The target was an HNH endonuclease from Hyphomicrobiales: MPKLRRLRDDAYNRQDGHCWYCGRLMSPADGIDSSRCTAEHLLPQCEGGKDKRDNVVAACWLCNSRRHRRKVPLSPEAYYIHVRALIAEGRWHVRCWMPDRILS

The starting binder was a nanobody, numbered sequentially along its chain: QVQLVESGGGLVQAGGSLRLSCGASGTTSGIRRMGWYRQASGKQRELVASIFSDGTTNYADSVKGRFTISRDNAKNTVYLQMNSLKPEDTAVYYCKALQTVSYSYLDYWGQGTQVTVSS

Predicted structure:
């Protein structure tokens, strides 16, 4: 039972199931879809980030993967602003299997 | 570092309205999400409504259409306007804030304010 899994689940609960970046409801971590819950290191492990409660948020796989695929990394703050700006423009495709958000 | 103070609770008749306030003080930069939670006697604490720093809101199904969360950007204050109150809304209401500062993820809770809805 890895420590990181417990940190992810704790962060998920602290966020009421919503992704820290895009804000959509996440699907279970043991699924395969892009909305599934993952452990997101605010300071990446390769930059000295630790597996600690204050460094691990819950983020959907899409947001986590896209942040760490960037050629030039963004800070968590800058990445949050980036993601929310793209959502406002309709350019961030987050799959949500149980959407509470109706466009009505 | 961040202190949350709730106010506006009280006793109200069914069908009435209350407005809760939660003021955040201290080092409030980096607060990303604030929300209202409630805990009825003998039950687990549940999310009622939340608001992200960009104004995006979420509501529990049981309060949609009756409750409205809003934020005063200038005061670091969130409000919960509660209309058409029912006895089932009786609970202690807690404010919560989620913050990130310098790669550190922190959460804070208020002390809670009692809301009692009588028949």
């Amino acid at each position: 039972m890895p420590k990181l899994r417990r940190l992810r689940d704790d962060a998920y609960n602290r966020q009421d199931g919503h992704c820290w970046y895009c804000g959509r409801l996440m699907s279970p971590a043991d699924g395969i879809d892009s909305s599934r819950c993952t452990a997101e290191h605010l300071l990446p492990q390769c930059e000295g980030g630790k597996d600690k409660r204050d460094n691990v948020v819950a983020a959907c796989w899409l947001c986590n993967s896209r942040r760490h695929r960037r050629k030039v990394p963004l800070s968590p703050e800058a990445y949050y602003i980036h993601v929310r700006a793209l959502i406002a423009e309709g350019r961030w495709h987050v799959r949500c299997w149980m959407p509470d958000r109706i466009l009505s | 570092q961040v202190q949350l103070v709730e106010s506006g609770g009280g006793l109200v008749q069914a069908g009435g309205s209350l407005r809760l306030s939660c003021g955040a003080s201290g080092t409030t930069s980096g607060i990303r999400r604030m929300g209202w939670y409630r805990q009825a006697s003998g039950k687990q604490r549940e999310l009622v409504a939340s608001i992200f720093s960009d104004g995006t809101t979420n509501y529990a199904d049981s309060v949609k259409g009756r409750f409205t969360i809003s934020r005063d950007n200038a005061k670091n204050t969130v409000y919960l306007q509660m209309n058409s109150l029912k006895p089932e809304d009786t609970a202690v209401y807690y404010c919560k804030a989620l913050q990130t500062v310098s790669y550190s993820y922190l959460d804070y809770w208020g002390q809670g304010t009692q809301v009692t809805v009588s028949s």

All structures and binding outcomes described here were computed, not measured.

## Trial 1: Position 105

With aspartate in place of Tyr105 in CDR3, the nanobody was predicted to behave as a severely compromised binder. The tyrosine had nestled among target Arg14, Gln15, Trp20, Asp54 and Val57, hydrogen bonding to Gln15. The variant had no reliable pose, probably because a short, charged side chain could not fill that site. The starting sequence remained the working design.

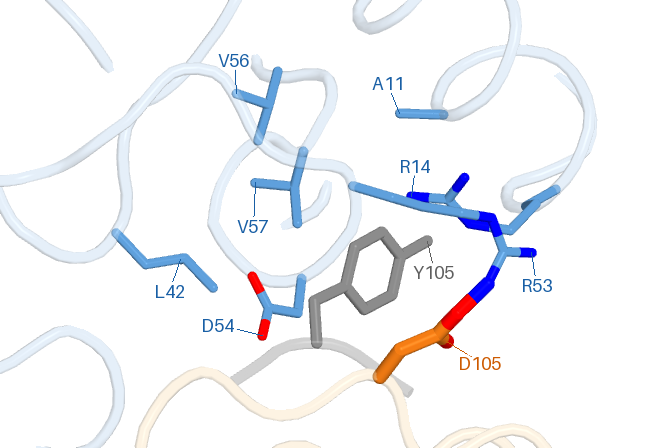
Aspartate (orange) in place of Tyr105 (gray), with target residues in blue, including Arg14, Asp54 and Val57. Dashes in these pictures mark polar contacts in a single prediction; only those that persist from model to model count as bonds in the text.

## Trial 2: Positions 58 and 103

With serine in place of Asn58 and asparagine in place of Tyr103, the binder was predicted to associate less readily than the working design. In CDR2, Ser58 nearly lost contact with target His18. In CDR3, Asn103 kept target Leu42 and Leu43 but lost Pro76. Either loss could have mattered, and neither substitution was kept.

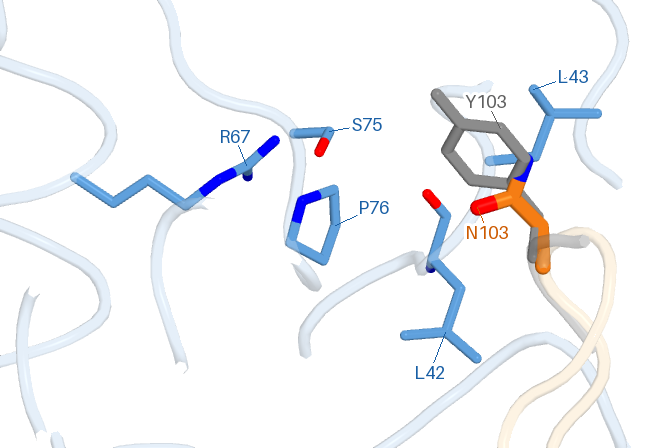
Asparagine in place of Tyr103, with target Leu42, Leu43 and Pro76.

## Trial 3: Position 106

Asparagine in place of Leu106 in CDR3 improved predicted binding and entered the working design. Leucine had made no lasting target contact, and asparagine only grazed target Arg14, so the contacts did not explain the gain.

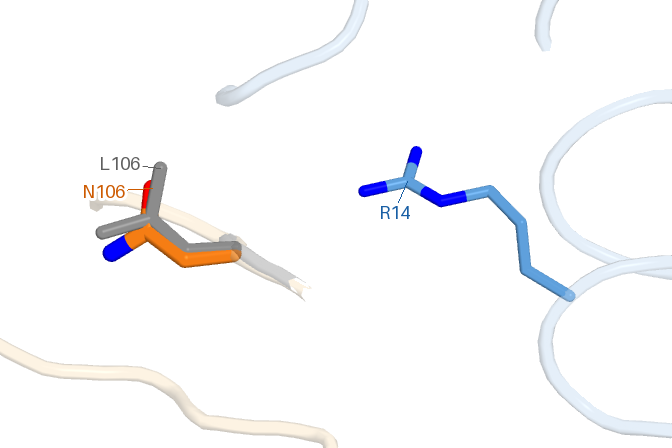
Asparagine in place of Leu106, with target Arg14.

## Trial 4: Positions 101, 104 and 107

Isoleucine in place of Val101, glycine in place of Ser104 and glutamate in place of Asp107, all in CDR3, together seemed not to matter for predicted binding and were not adopted. The first two positions hardly engaged the target. Glutamate lost the salt bridges to target Arg14 and Arg53, perhaps offset by new hydrogen bonds from binder Arg32 and Tyr105.

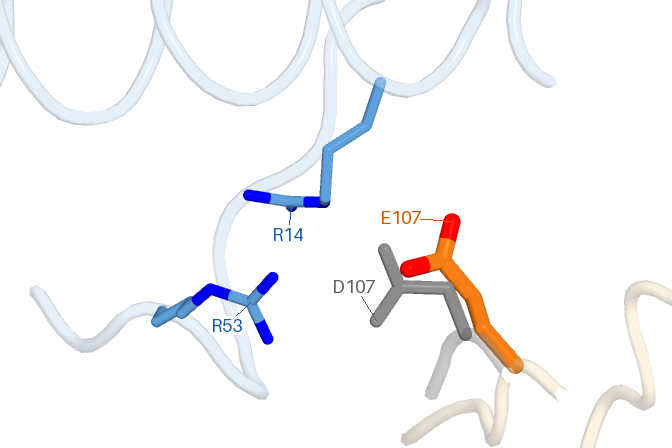
Glutamate in place of Asp107, with target Arg14 and Arg53.

## Trial 5: Positions 33 and 52

The variant with histidine in place of Arg33 and tyrosine in place of Phe52 showed poorer predicted binding and was dropped. In CDR1, His33 engaged target Trp20 but gave up arginine's salt bridge to Asp16. In CDR2, Tyr52 kept target Gly23 and added Arg84. The lost charge pair seemed the likelier cause.

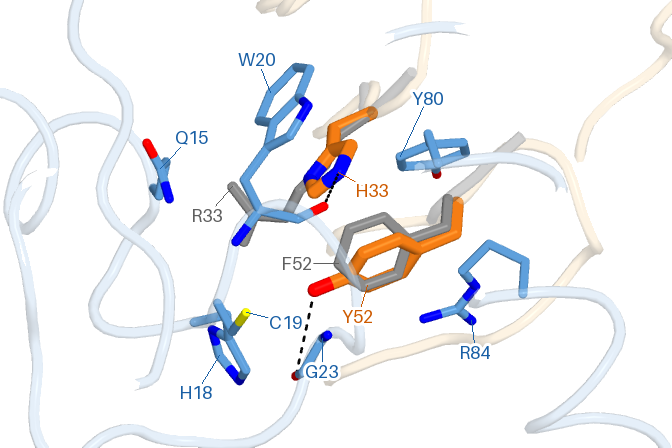
Histidine in place of Arg33 and tyrosine in place of Phe52, with target Trp20, Gly23 and Arg84.

## Trial 6: Positions 52, 54 and 102

With valine in place of Phe52, tyrosine in place of binder Asp54 and asparagine in place of Ser102, predicted affinity fell sharply. Valine no longer reached target Gly23, and Tyr54 traded a salt bridge with target Arg84 for packing against Tyr80 and Arg84. Position 102 kept its backbone hydrogen bond to target Glu77. Binder Arg33 also lost target Asp16, so the damage may have had several sources. Nothing was carried forward.

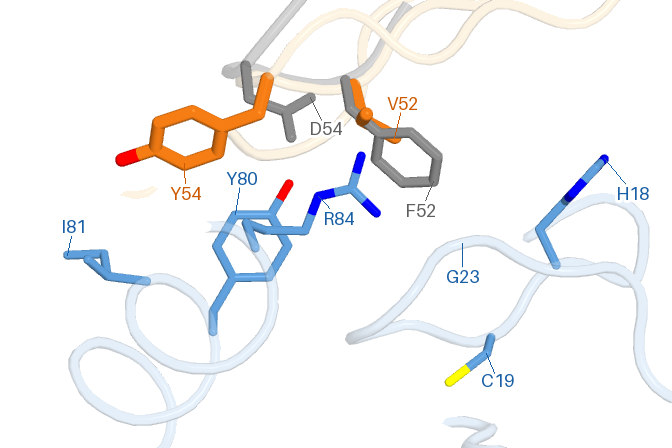
Valine in place of Phe52 and tyrosine in place of binder Asp54, with target Gly23, Tyr80 and Arg84.

## Trial 7: Positions 52, 54 and 105

With asparagine in place of both Phe52 and Asp54, and glycine in place of Tyr105, the nanobody behaved in the model as a far weaker binder and was discarded. It could not be placed reliably on the target. Removing the Tyr105 ring may have sufficed, as in trial 1, although the CDR2 substitutions could have contributed.

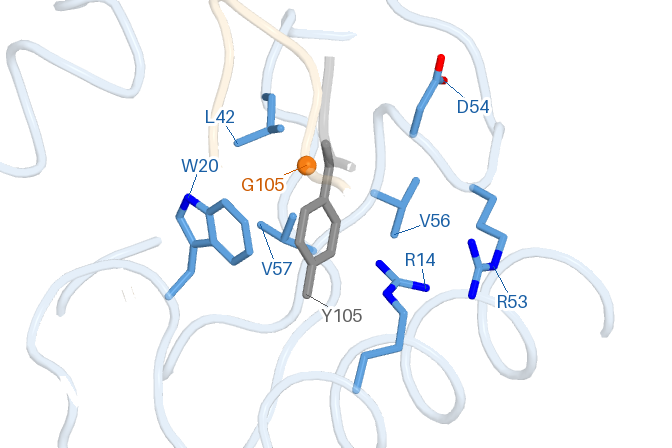
Glycine in place of Tyr105, with target Arg14, Trp20, Asp54 and Val57.

## Trial 8: Position 107

With proline in place of Asp107, the binder was predicted to associate far less readily, so aspartate stayed. It had paired with target Arg14 and Arg53, whereas the variant gave no dependable pose. Proline removed the negative charge and may also have distorted CDR3 by restricting its backbone.

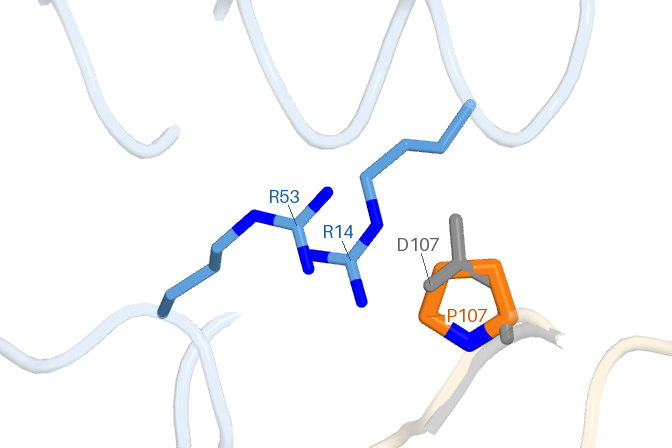
Proline in place of Asp107, laid onto the working design's pose, with target Arg14 and Arg53.

## Trial 9: Positions 52, 53 and 104

Tryptophan in place of Phe52, aspartate in place of Ser53 and alanine in place of Ser104 improved predicted binding, and all joined the working design. Phenylalanine had rested on target Gly23, while the larger indole also covered Trp20, Tyr80 and Arg84. Asp53 kept the hydrogen bond to target Tyr80 and added packing, Ala104 stayed peripheral, and binder Thr56 lost its bond to target Arg84. Broader aromatic contact was a plausible cause, though not tested alone.

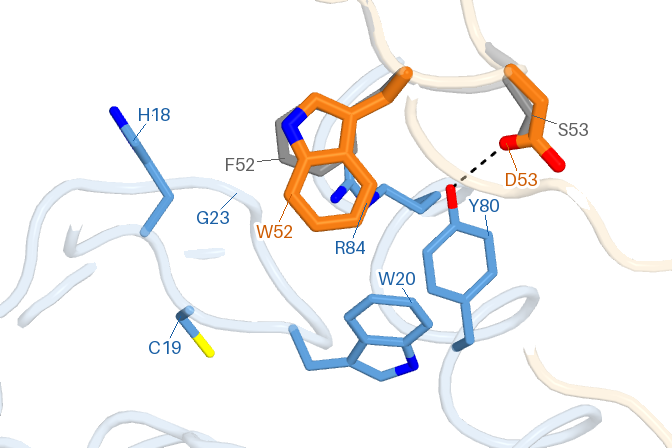
Tryptophan in place of Phe52 and aspartate in place of Ser53, with target Trp20, Gly23, Tyr80 and Arg84.

## Trial 10: Positions 33, 100 and 107

Phenylalanine in place of Arg33, alanine in place of Thr100 and glutamate in place of Asp107 seemed to hurt predicted binding and were set aside. Phe33 could not form the salt bridge to target Asp16, Ala100 only brushed target Trp20, and binder Tyr105 lost target Gln15. Glu107 preserved aspartate's contacts, which cast suspicion on the other two substitutions.

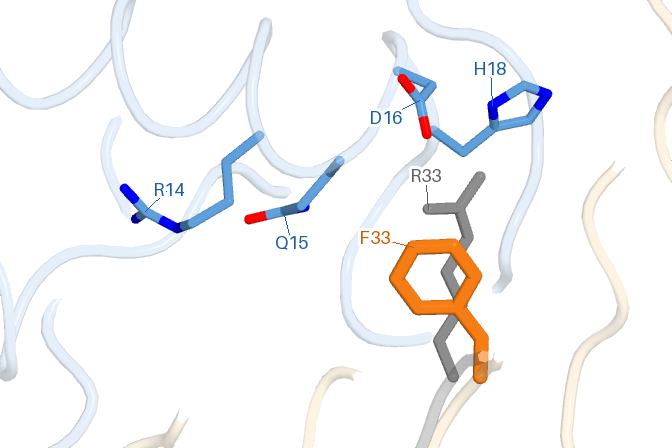
Phenylalanine in place of Arg33, with target Arg14, Gln15 and Asp16.

## Trial 11: Position 54

The variant with phenylalanine in place of binder Asp54 showed essentially unchanged predicted binding and was not kept. The salt bridge to target Arg84 disappeared, but the ring lay against Gly23 and Arg84. Packing apparently could stand in for charge here.

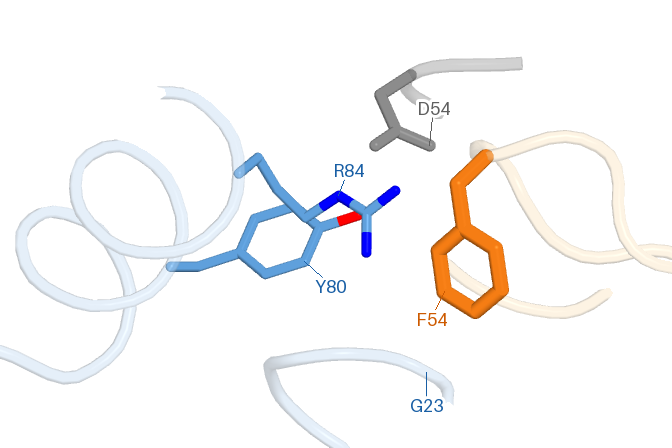
Phenylalanine in place of binder Asp54, with target Gly23, Tyr80 and Arg84.

## Trial 12: Positions 58, 103 and 104

With serine in place of both Asn58 and Tyr103, and valine in place of Ala104, predicted affinity stayed about level, and the working design stood. Ser58 lost the hydrogen bond to target His18, and Ser103 kept target Leu42 but not Leu43 or Pro76. Val104 gained packing against target Asp54, possibly offsetting losses like those in trial 2.

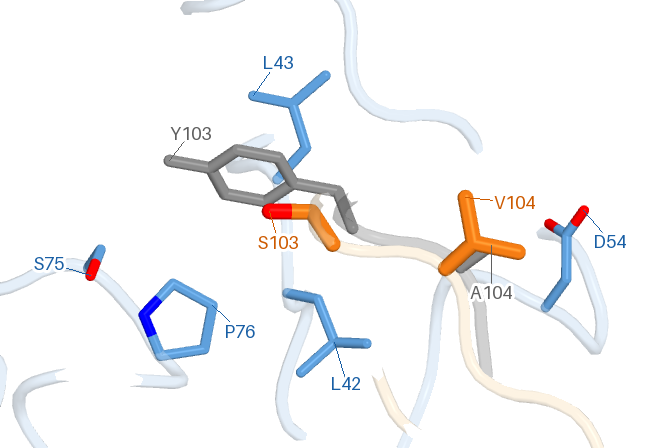
Serine in place of Tyr103 and valine in place of Ala104, with target Leu42, Leu43, Asp54 and Pro76.

## Trial 13: Position 98

With phenylalanine in place of Leu98 in CDR3, the modelled binder behaved much like the working design and did not replace it. The ring kept target Trp20 but lost Gln15. A regained salt bridge between binder Asp107 and target Arg14 may have helped balance this.

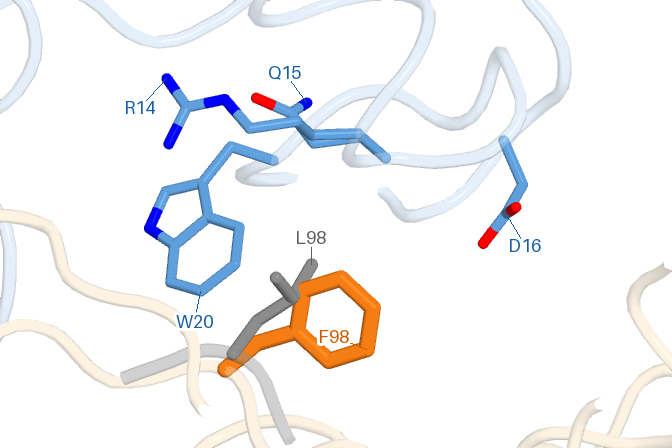
Phenylalanine in place of Leu98, with target Arg14, Gln15 and Trp20.

## Trial 14: Positions 52 and 100

With glutamine in place of Trp52 and tryptophan in place of Thr100, the binder was predicted to associate far less readily and was dropped. Gln52 offered only a hydrogen bond to target Tyr80 where the indole had packed broadly. Trp100 extended beyond target Trp20 to Leu42, Pro76, Glu77 and Tyr80. Presumably that added contact could not repay the loss at 52, or its bulk was itself harmful.

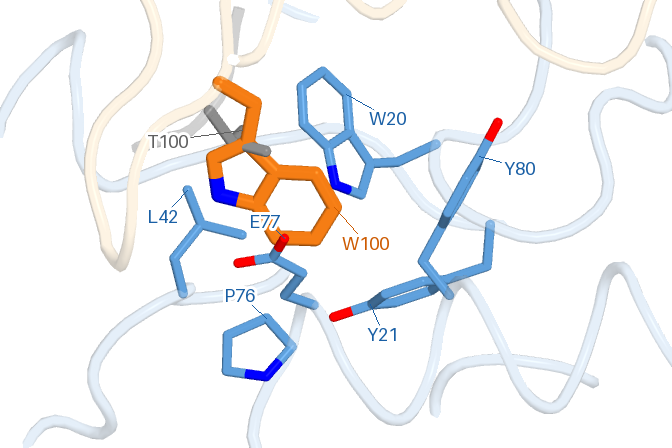
Tryptophan in place of Thr100, with target Trp20, Leu42, Pro76, Glu77 and Tyr80.

## Trial 15: Positions 58 and 98

Serine in place of Asn58 and asparagine in place of Leu98 improved predicted binding, and both entered the working design. Ser58 largely let go of target His18. Asn98 stayed against target Trp20 and exchanged packing on Gln15 for a hydrogen bond to the Arg14 backbone, which leucine's side chain could not make. Because earlier Ser58 variants had brought no gain, Asn98 seemed the likelier contributor, though it was never isolated.

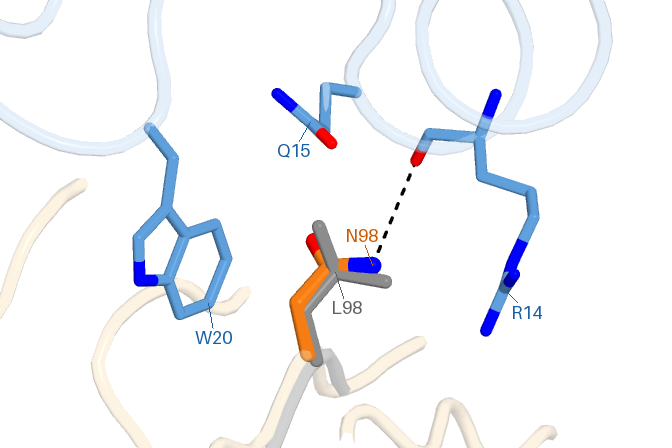
Asparagine in place of Leu98, with target Arg14, Gln15 and Trp20.

## Trial 16: Position 107

Tyrosine in place of Asp107 hurt predicted binding greatly and was rejected. It lay against target Arg14 and hydrogen bonded to Arg53, but the salt bridge to Arg14 vanished, as did hydrogen bonds to that residue from binder Asn98 and Tyr105. A bulky, neutral ring apparently suited this basic patch poorly.

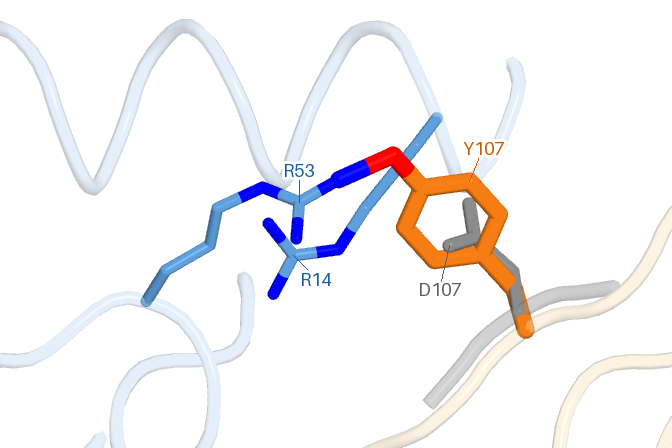
Tyrosine in place of Asp107, with target Arg14 and Arg53.

## Trial 17: Positions 52, 98 and 105

The variant with phenylalanine in place of both Trp52 and Tyr105, and leucine in place of Asn98, showed poorer predicted binding and was not kept. Phe52 lost target Cys19 and Trp20, and Leu98 lost the bond to target Arg14. Phe105 still filled its site but lacked the hydrogen bond to target Gln15. These effects could not be separated.

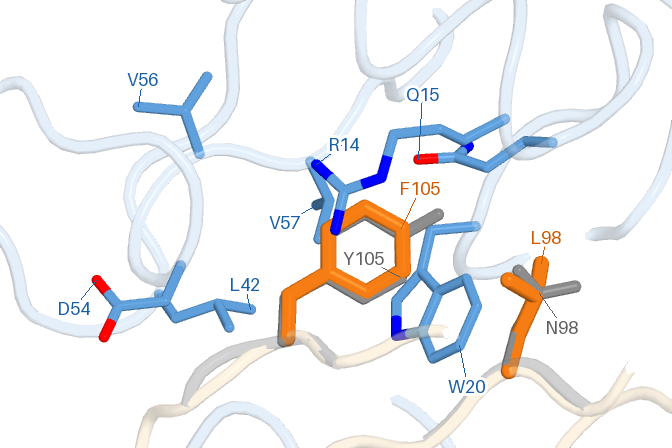
Phenylalanine in place of Tyr105 and leucine in place of Asn98, with target Arg14, Gln15 and Trp20.

## What the predictions favored

The best design came from trial 15 and was predicted to bind far better than the start. It carried Trp52, Asp53, Ser58, Asn98, Ala104 and Asn106: QVQLVESGGGLVQAGGSLRLSCGASGTTSGIRRMGWYRQASGKQRELVASIWDDGTTSYADSVKGRFTISRDNAKNTVYLQMNSLKPEDTAVYYCKANQTVSYAYNDYWGQGTQVTVSS

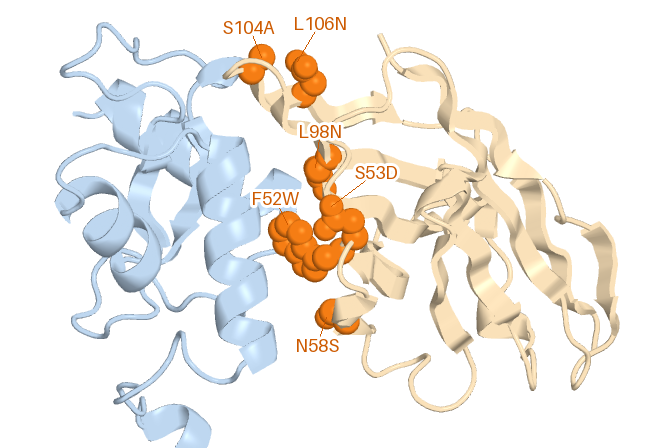
The final complex, with the target pale blue, the binder pale orange and side chains differing from the start as orange spheres.

The predictions favored an aromatic anchor, tyrosine in the best design, at binder position 105 among target Arg14, Gln15, Trp20 and Val57. They also favored complementary charges: an acidic residue at 107 facing target Arg14 and Arg53, and apparently arginine at 33 facing target Asp16, which framework Tyr37 and Leu47 also contacted. Combined substitutions pointed to a broad aromatic at 52 across target Trp20, Gly23, Tyr80 and Arg84, and a small hydrogen-bonding side chain at 98. Asparagine at 106 helped on its own, for unclear reasons.

Binder positions 54, 58, 103 and 104 accepted different side chains in at least some settings. The predictions argued most directly against losing the ring at 105 and against proline or tyrosine at 107. Every variant that replaced Arg33 or put a nonaromatic residue at 52 also fared worse, although each carried other substitutions too.